# Nanobody design against a methionine–tRNA ligase

This site poses a problem of mixed chemistry: strands and loops set acidic and basic side chains beside threonines, prolines and a leucine, so a binder must cover nonpolar surface while accommodating charges of both signs. The target is methionine–tRNA ligase from Candidatus Roizmanbacteria, possibly just one domain of it. All structures and binding effects here are computed and would need experimental confirmation.

Target sequence: MDKNTIGFKDFEKLDLRIGEVKDATPVEGSRKLMMLTVDFGTYREPATILAGILEIYNKEDVVGKKFIFVANLEPKEMAGALSNGMMLAADVENEPFLLEVPQKLANGSQVC

Starting nanobody (VHH): EVQLVESGGGLVQAGGSLRLSCVASGIIVSKNQLAWYRQPPGNERDWVATIINELLFYADSVKGRFTVSRDNAKNTLYLQMNSLEPEDTATYYCWDNNNRIWGQGTLVTVSS

Structure prediction before any mutation:
Amino acid sequence: MDKNTIGFKDFEKLDLRIGEVKDATPVEGSRKLMMLTVDFGTYREPATILAGILEIYNKEDVVGKKFIFVANLEPKEMAGALSNGMMLAADVENEPFLLEVPQKLANGSQVC
Amino acid sequence: EVQLVESGGGLVQAGGSLRLSCVASGIIVSKNQLAWYRQPPGNERDWVATIINELLFYADSVKGRFTVSRDNAKNTLYLQMNSLEPEDTATYYCWDNNNRIWGQGTLVTVSS
């Protein structure tokens, strides 16, 4: 149920960054996954990140907008596509709610 | 078997131009996420440019001077480098993100 207490060193392992969604397409064969192309500015190369938001959101809801991503997850295959990070969203009763950040934030900005 | 073979490196004077090629086999260039990286002497590999679908991304240090493109008929990725500076001296590598494969690299030396 509840997660164990962690130290700050565990939190420091996460590379949390502002990313801008430049494109979003449904993952073939999946009802839930959207494939995001995420721009992290000069911080790093862009990444393809899968997010389980398709049942609630479409391309126009996310493209051109900025969100918080975990940028340093090991690559993970999901529904035959490869994800190189994770979009942070609020989970309310098993539904994802997007947490859009202000447009003035530079792509690749650190979040802590 | 996936292979990436870079070519087109050489010695060029500052202000000059070069075009690098990355000939791919075992993949279809138009379908993969492909990138150029460079490793300056004595330094780590730095991201240069990425092509994902039809989207193009560039590091700040090369934006406006370098152009990534592809020729699907030749299954080749290109990096057109203009207005070269001594700081562009590096070994340039082609990267296939889908298979996580590097090419062998091609050396570019920019003299003052």
């Amino acid at each position: 149920m509840d997660k164990n207490t962690i130290g700050f060193k565990d939190f420091e392992k996460l590379d949390l960054r502002i990313g801008e969604v430049k494109d979003a397409t449904p993952v073939e064969g999946s009802r839930k996954l959207m494939m995001l192309t995420v721009d992290f500015g000069t911080y790093r190369e862009p990444a393809t990140i899968l997010a389980g938001i398709l049942e609630i959101y479409n391309k126009e809801d996310v493209v051109g907008k900025k969100f918080i991503f975990v940028a340093n997850l090991e690559p993970k295959e999901m529904a035959g596509a490869l994800s190189n990070g994770m979009m942070l969203a609020a989970d309310v009763e098993n539904e994802p709610f997007l947490l859009e950040v202000p447009q003035k934030l530079a792509n690749g900005s650190q979040v802590c | 078997e996936v292979q990436l073979v870079e070519s087109g490196g050489g010695l060029v004077q500052a202000g000059g131009s070069l075009r690098l090629s990355c000939v791919a086999s075992g993949i279809i260039v138009s379908k993969n996420q492909l990138a150029w990286y460079r490793q300056p002497p004595g330094n780590e590999r730095d991201w240069v440019a990425t092509i994902i679908n039809e989207l193009l991304f560039y590091a700040d240090s090369v934006k406006g001077r370098f152009t990534v493109s592809r020729d699907n008929a030749k299954n080749t990725l290109y990096l057109q480098m203009n207005s070269l500076e001594p700081e562009d001296t590096a070994t340039y590598y082609c990267w296939d993100n889908n298979n996580r494969i590097w090419g062998q690299g091609t050396l570019v030396t920019v003299s003052s």

Numbering runs sequentially along each chain, not by an antibody scheme. At the start, the binder's CDR2 residues T50, I52, L55 and F57 together cover target K22, T37, D39 and P46. Binder Q33 in CDR1 hydrogen-bonds to target T48. From the framework, Y37 hydrogen-bonds to target E45, W47 lies against target R44, E45 and P46, and D60 meets target T42. Each variant is a set of binder substitutions made on, and compared with, the best design so far, called the template.

Variant 1. The modeled complex suggests that L55→V in CDR2 loosens binding. Leucine rests against target K22 and T37, whereas the valine variant cannot be placed with confidence. The shorter side chain may fail to reach those residues. The template keeps L55.

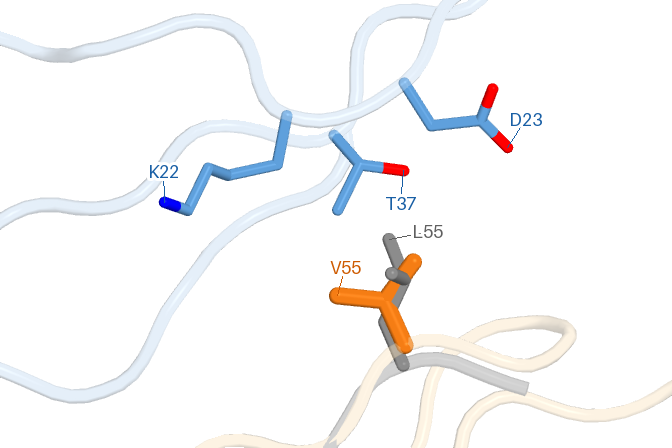
L55→V beside target K22, D23 and T37, with the old side chain gray, the new one orange and target residues blue. Throughout, dashed lines are the polar contacts of just the one model drawn; the text counts only contacts that most of the models share.

Variant 2. What I52→A in CDR2 produces is much weaker predicted binding. Isoleucine covers target T37 and P46, and with alanine no reliable pose emerges. Trimming it to a methyl group probably gives up nonpolar contact in the middle of the site. I52 stays.

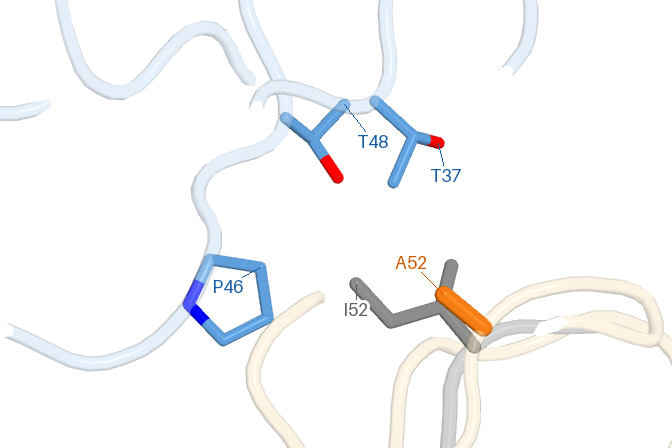
I52→A with target T37, P46 and T48.

Variant 3. The model suggests that F57→I in CDR2, with R100→E in CDR3, leaves affinity far lower than before. The F57 ring spans target K22, T37, D39 and P46, while R100 only grazes target P75 and N84. The new pose is uncertain. Losing the broad ring is a plausible cause, but the charge reversal could also contribute. Neither is kept.

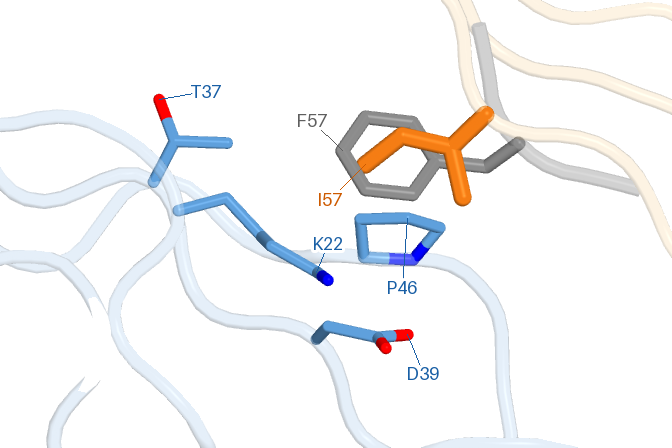
F57→I with target K22, T37, D39 and P46.

Variant 4. Combining I52→L with N98→S in CDR3 compromises predicted affinity. N98 merely brushes target L82, whereas I52 sits on target T37 and P46, and the variant has no dependable pose. Leucine matches isoleucine in size but branches differently, so shape may matter here, although the serine's effect cannot be separated. The template stands.

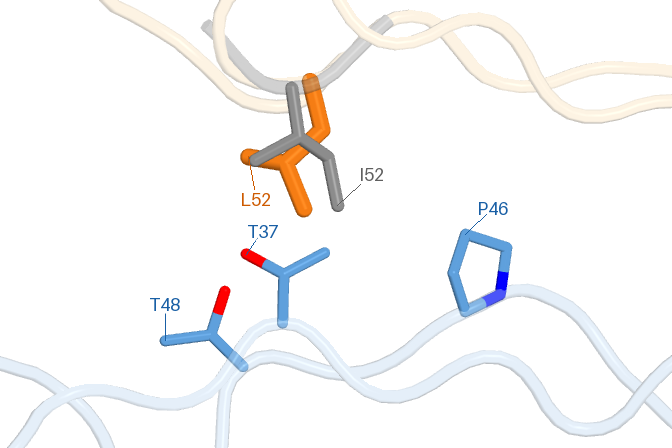
I52→L with target T37, P46 and T48.

Variant 5. Here is what T50→V and N98→W do in the model: they raise affinity. Valine keeps threonine's contact with target P46 while replacing a hydroxyl with a methyl, a reasonable match for a proline ring. Tryptophan expands a glancing touch on target L82 into packing against E77, G80, A81 and L82, and binder I52 gains contact with target T48. Either substitution could account for the gain, and both enter the template.

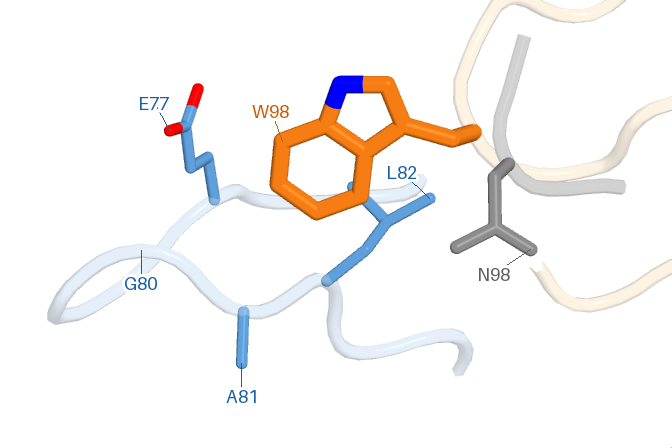
N98→W with target E77, G80, A81 and L82.

Variant 6. The modeled complex indicates that E54→D in CDR2, with N97→R and R100→M in CDR3, loosens binding. Position 54 makes no lasting contact in either form. R97 trades asparagine's faint contact with target L82 and N84 for a hydrogen bond to the target P46 backbone, but M100 loses arginine's packing on target P75. That loss may outweigh the new bond. None is carried forward.

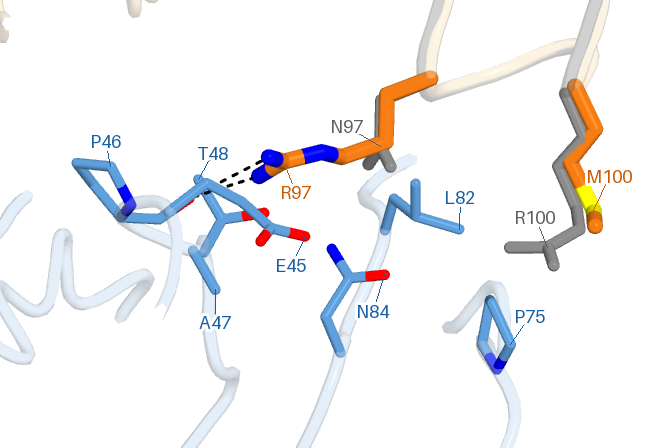
N97→R and R100→M with target E45, P46, A47, T48, P75, L82 and N84.

Variant 7. What N97→R and R100→M produce on their own is much weaker predicted binding. R97 again bonds to the target P46 backbone and now forms a salt bridge with target E45, but it also comes near the positive target R44. M100 scarcely reaches target P75, and binder I52 and L55 lose target T48 and T37, respectively. Repulsion and lost packing plausibly outweigh the salt bridge. The template is unchanged.

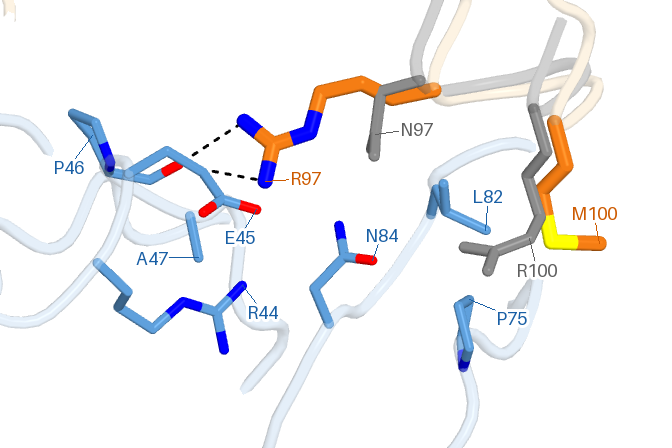
N97→R and R100→M with target R44, E45, P46, A47, P75, L82 and N84.

Variant 8. The model suggests that E54→D alone leaves affinity about where it was. Neither acid engages the target steadily, so the contacts at this position do not explain the gap between variants 6 and 7. The template keeps E54.

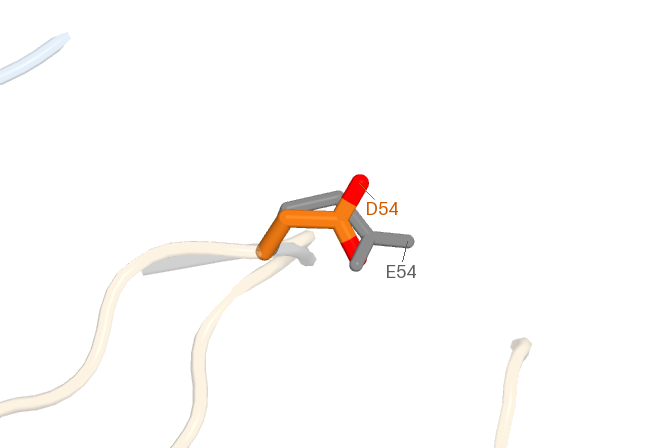
E54→D, with no target residue close enough to draw.

Variant 9. Combining N53→G in CDR2 with N97→R and the reversion W98→N boosts predicted affinity. Glycine gives up a marginal contact with target M35, and N98 falls back to skimming target L82. R97 bonds to the target P46 backbone, this time with R100 retained. Binder F57 picks up target D39, while I52 loses target T48 and L55 loses target D23. Glycine may let CDR2 settle differently, but no substitution can be credited alone. Tryptophan's broad contact is evidently dispensable in this combination, and all three changes enter the template.

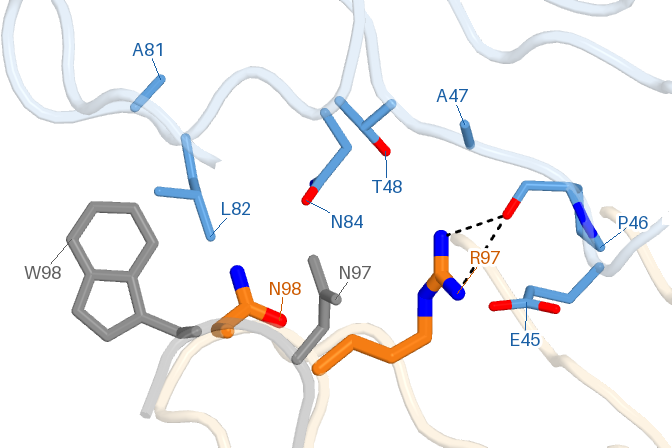
W98→N and N97→R with target E45, P46, A47, T48, A81, L82 and N84.

Variant 10. In the model, R97→I lowers affinity. Isoleucine lies against target E45 but has no side-chain donor for the P46 backbone. The pose shifts: binder Q33 bonds to target N84 instead of T48, L55 leaves target K22 and T37, and binder Y37 and V50 make new contacts with target E45. The arginine's hydrogen bond may help hold the binder in register. R97 stays.

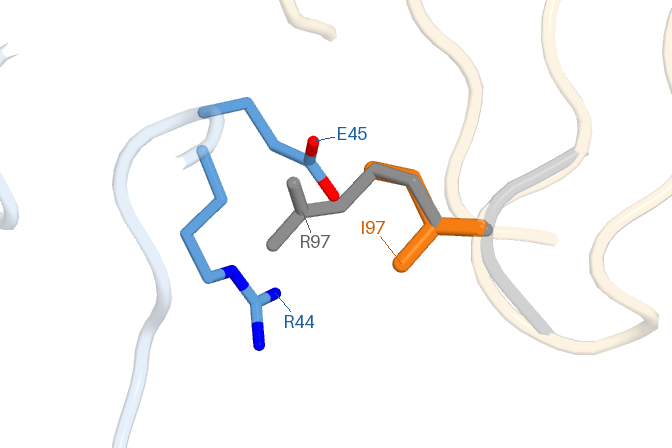
R97→I with target R44 and E45, the old binder laid onto the new pose.

Variant 11. The modeled complex suggests that F57→M greatly loosens binding. The ring's contacts with target K22, T37, D39 and P46 give way to an uncertain pose. Methionine is also nonpolar, so this single substitution implies that the flat, rigid shape of phenylalanine matters. F57 stays.

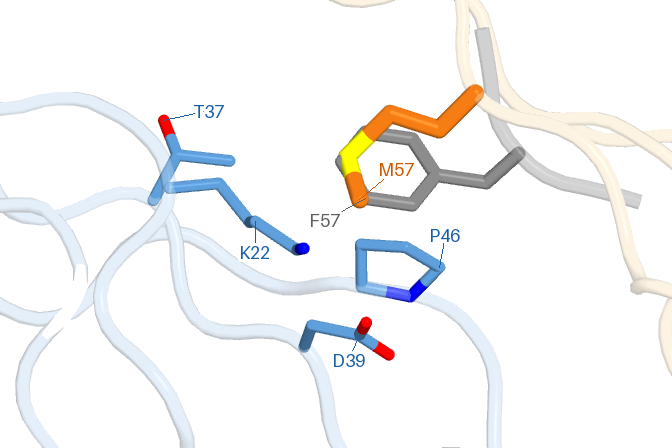
F57→M with target K22, T37, D39 and P46.

Variant 12. What Q33→T, V50→N and R97→Y produce is far weaker predicted binding. They replace the residues that bond to target T48, pack against target P46 and bond to its backbone, respectively, and the model finds no convincing arrangement. A shorter reach at 33, a polar amide at 50 or a bulky ring at 97 could each be responsible. None is kept.

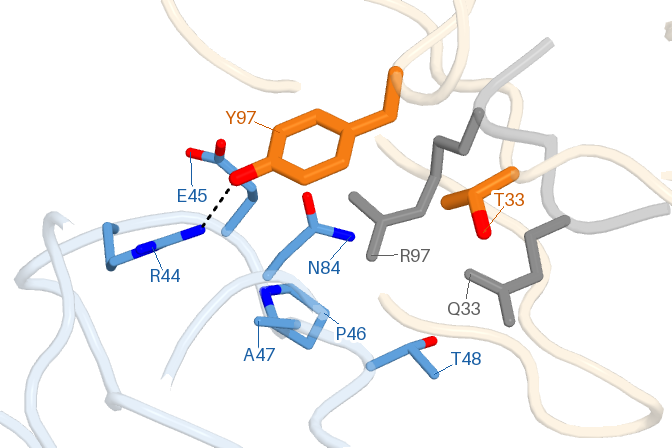
R97→Y and Q33→T with target R44, E45, P46, A47, T48 and N84.

Variant 13. The model suggests that I52→A, F57→L and N98→Y leave affinity lower than before. A52 loses target T37 and P46 and only skims T48, L82 and N84. L57 retains target T37 and P46 but not K22 or D39. Y98 packs against target E74 and P75 and hydrogen-bonds to E74. In the shifted pose, binder Q33 exchanges target T48 for N84 and the P46 backbone, W47 loses target R44, and V50 loses target P46. The new contacts apparently cannot make up for the thinner CDR2 packing, and the template stands.

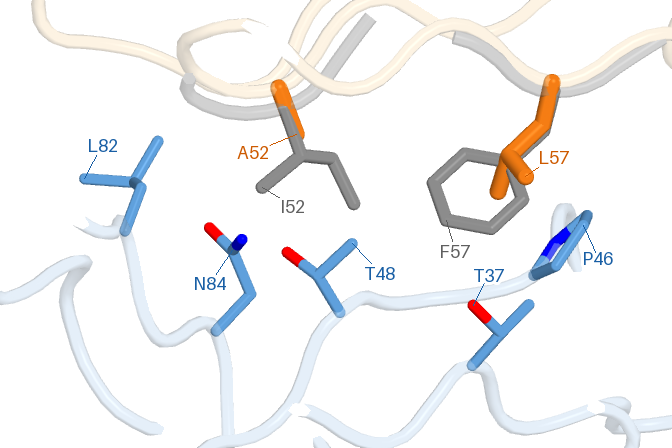
F57→L and I52→A with target T37, P46, T48, L82 and N84, the old binder laid onto the new pose.

Variant 14. The L55→D substitution severely compromises predicted affinity. Packing against target K22 and T37 is replaced by a carboxylate near target D23, which likely repels it. Binder V50, F57 and D60 lose target P46, D39 and T42, respectively, though V50 and R97 gain target E45 and I52 gains target T48. The neighboring lysine seems to offer leucine a hydrocarbon surface more than it offers aspartate a partner. L55 stays.

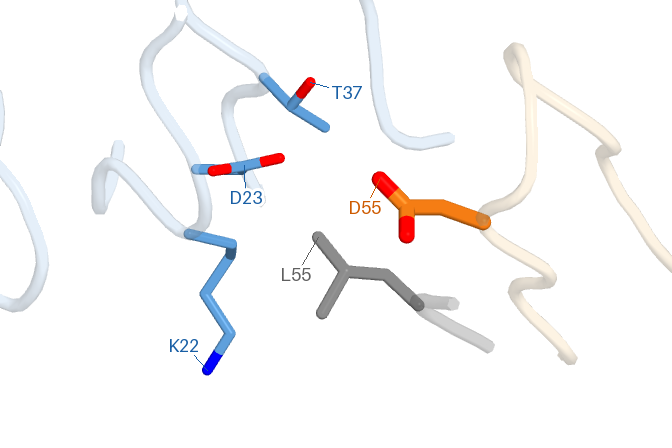
L55→D with target K22, D23 and T37.

Variant 15. Here is what R97→K is predicted to do: it lowers affinity sharply. Lysine loses the bond to the target P46 backbone and forms a salt bridge with target E45, close to target R44. As in variant 7, this placement accompanies a large loss, suggesting that the nearby positive charge makes the bridge a poor trade. R97 stays.

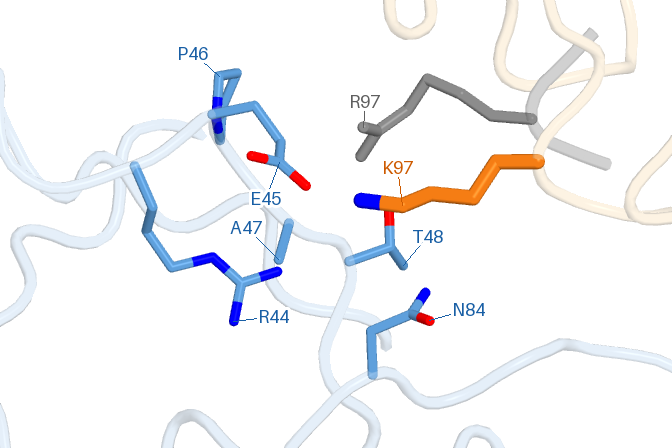
R97→K with target R44, E45, P46, A47, T48 and N84.

Variant 16. The modeled complex indicates that L55→Y loosens binding considerably. Tyrosine lies against target M35 instead of K22 and T37, and the binder shifts. Binder Q33, V50 and F57 lose target T48, P46 and K22, respectively, while Y37 and V50 gain contacts with target E45 and I52 with target A47. The ring is probably too large for leucine's place. L55 stays.

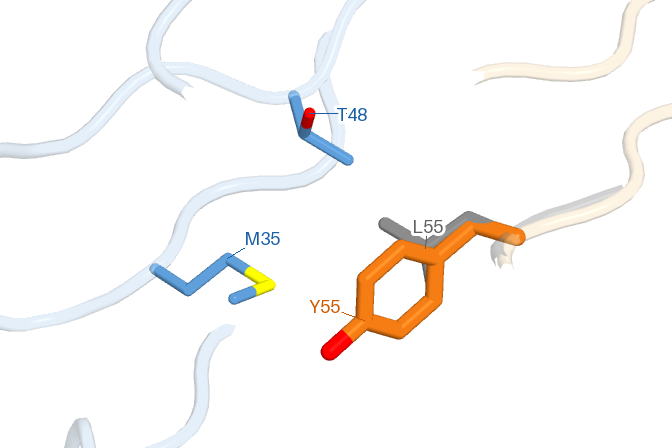
L55→Y with target M35 and T48, the old binder laid onto the new pose.

Variant 17. What W95→K in CDR3 produces is tighter predicted binding. Neither side chain holds a steady contact with the target, but binder Y37 now packs against target E45, and R100 against target L82. The effect may be indirect, through rearranged neighbors, since direct contacts do not explain it. K95 enters the template.

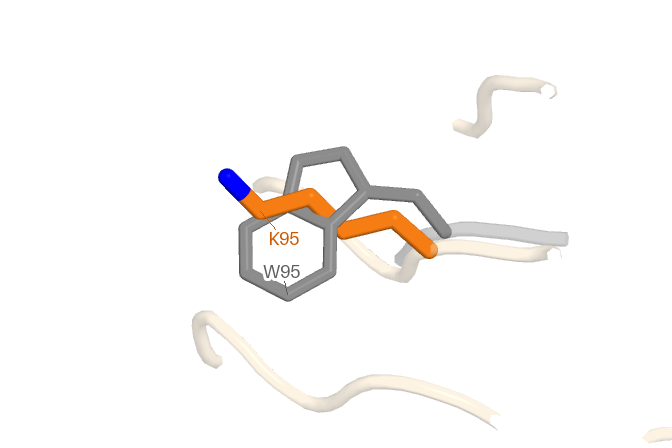
W95→K, with no target residue close enough to draw.

Variant 17 is the best design overall, with a confidently modeled interface and far stronger predicted binding than the start. It carries T50→V, N53→G, W95→K and N97→R.

Final sequence: EVQLVESGGGLVQAGGSLRLSCVASGIIVSKNQLAWYRQPPGNERDWVAVIIGELLFYADSVKGRFTVSRDNAKNTLYLQMNSLEPEDTATYYCKDRNNRIWGQGTLVTVSS

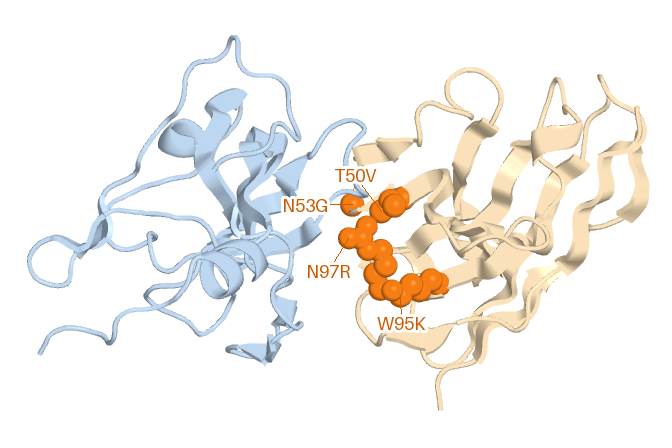
The final complex, with the target pale blue, the binder pale orange and side chains that differ from the start as orange spheres.

The predictions favor a closely fitted nonpolar CDR2 over target K22, T37, D39, P46 and T48. That means an aromatic ring at binder position 57, isoleucine's bulk at 52 and leucine at 55, where smaller, larger and acidic replacements all fare worse. Valine at 50 and glycine at 53 accompany gains, though neither is tested alone.

Around that patch, the predictions favor arginine at 97 bonding to the target P46 backbone, with R100 retained against target P75 and L82, and lysine over tryptophan at 95. The favored pose also keeps binder Q33 bonded to target T48, Y37 bonded to target E45, W47 against target R44 to P46, and D60 against target T42, although their individual contributions are untested. The predictions disfavor thinning the CDR2 packing, placing an acid beside target D23, and pairing a positive charge with target E45 where it also approaches R44.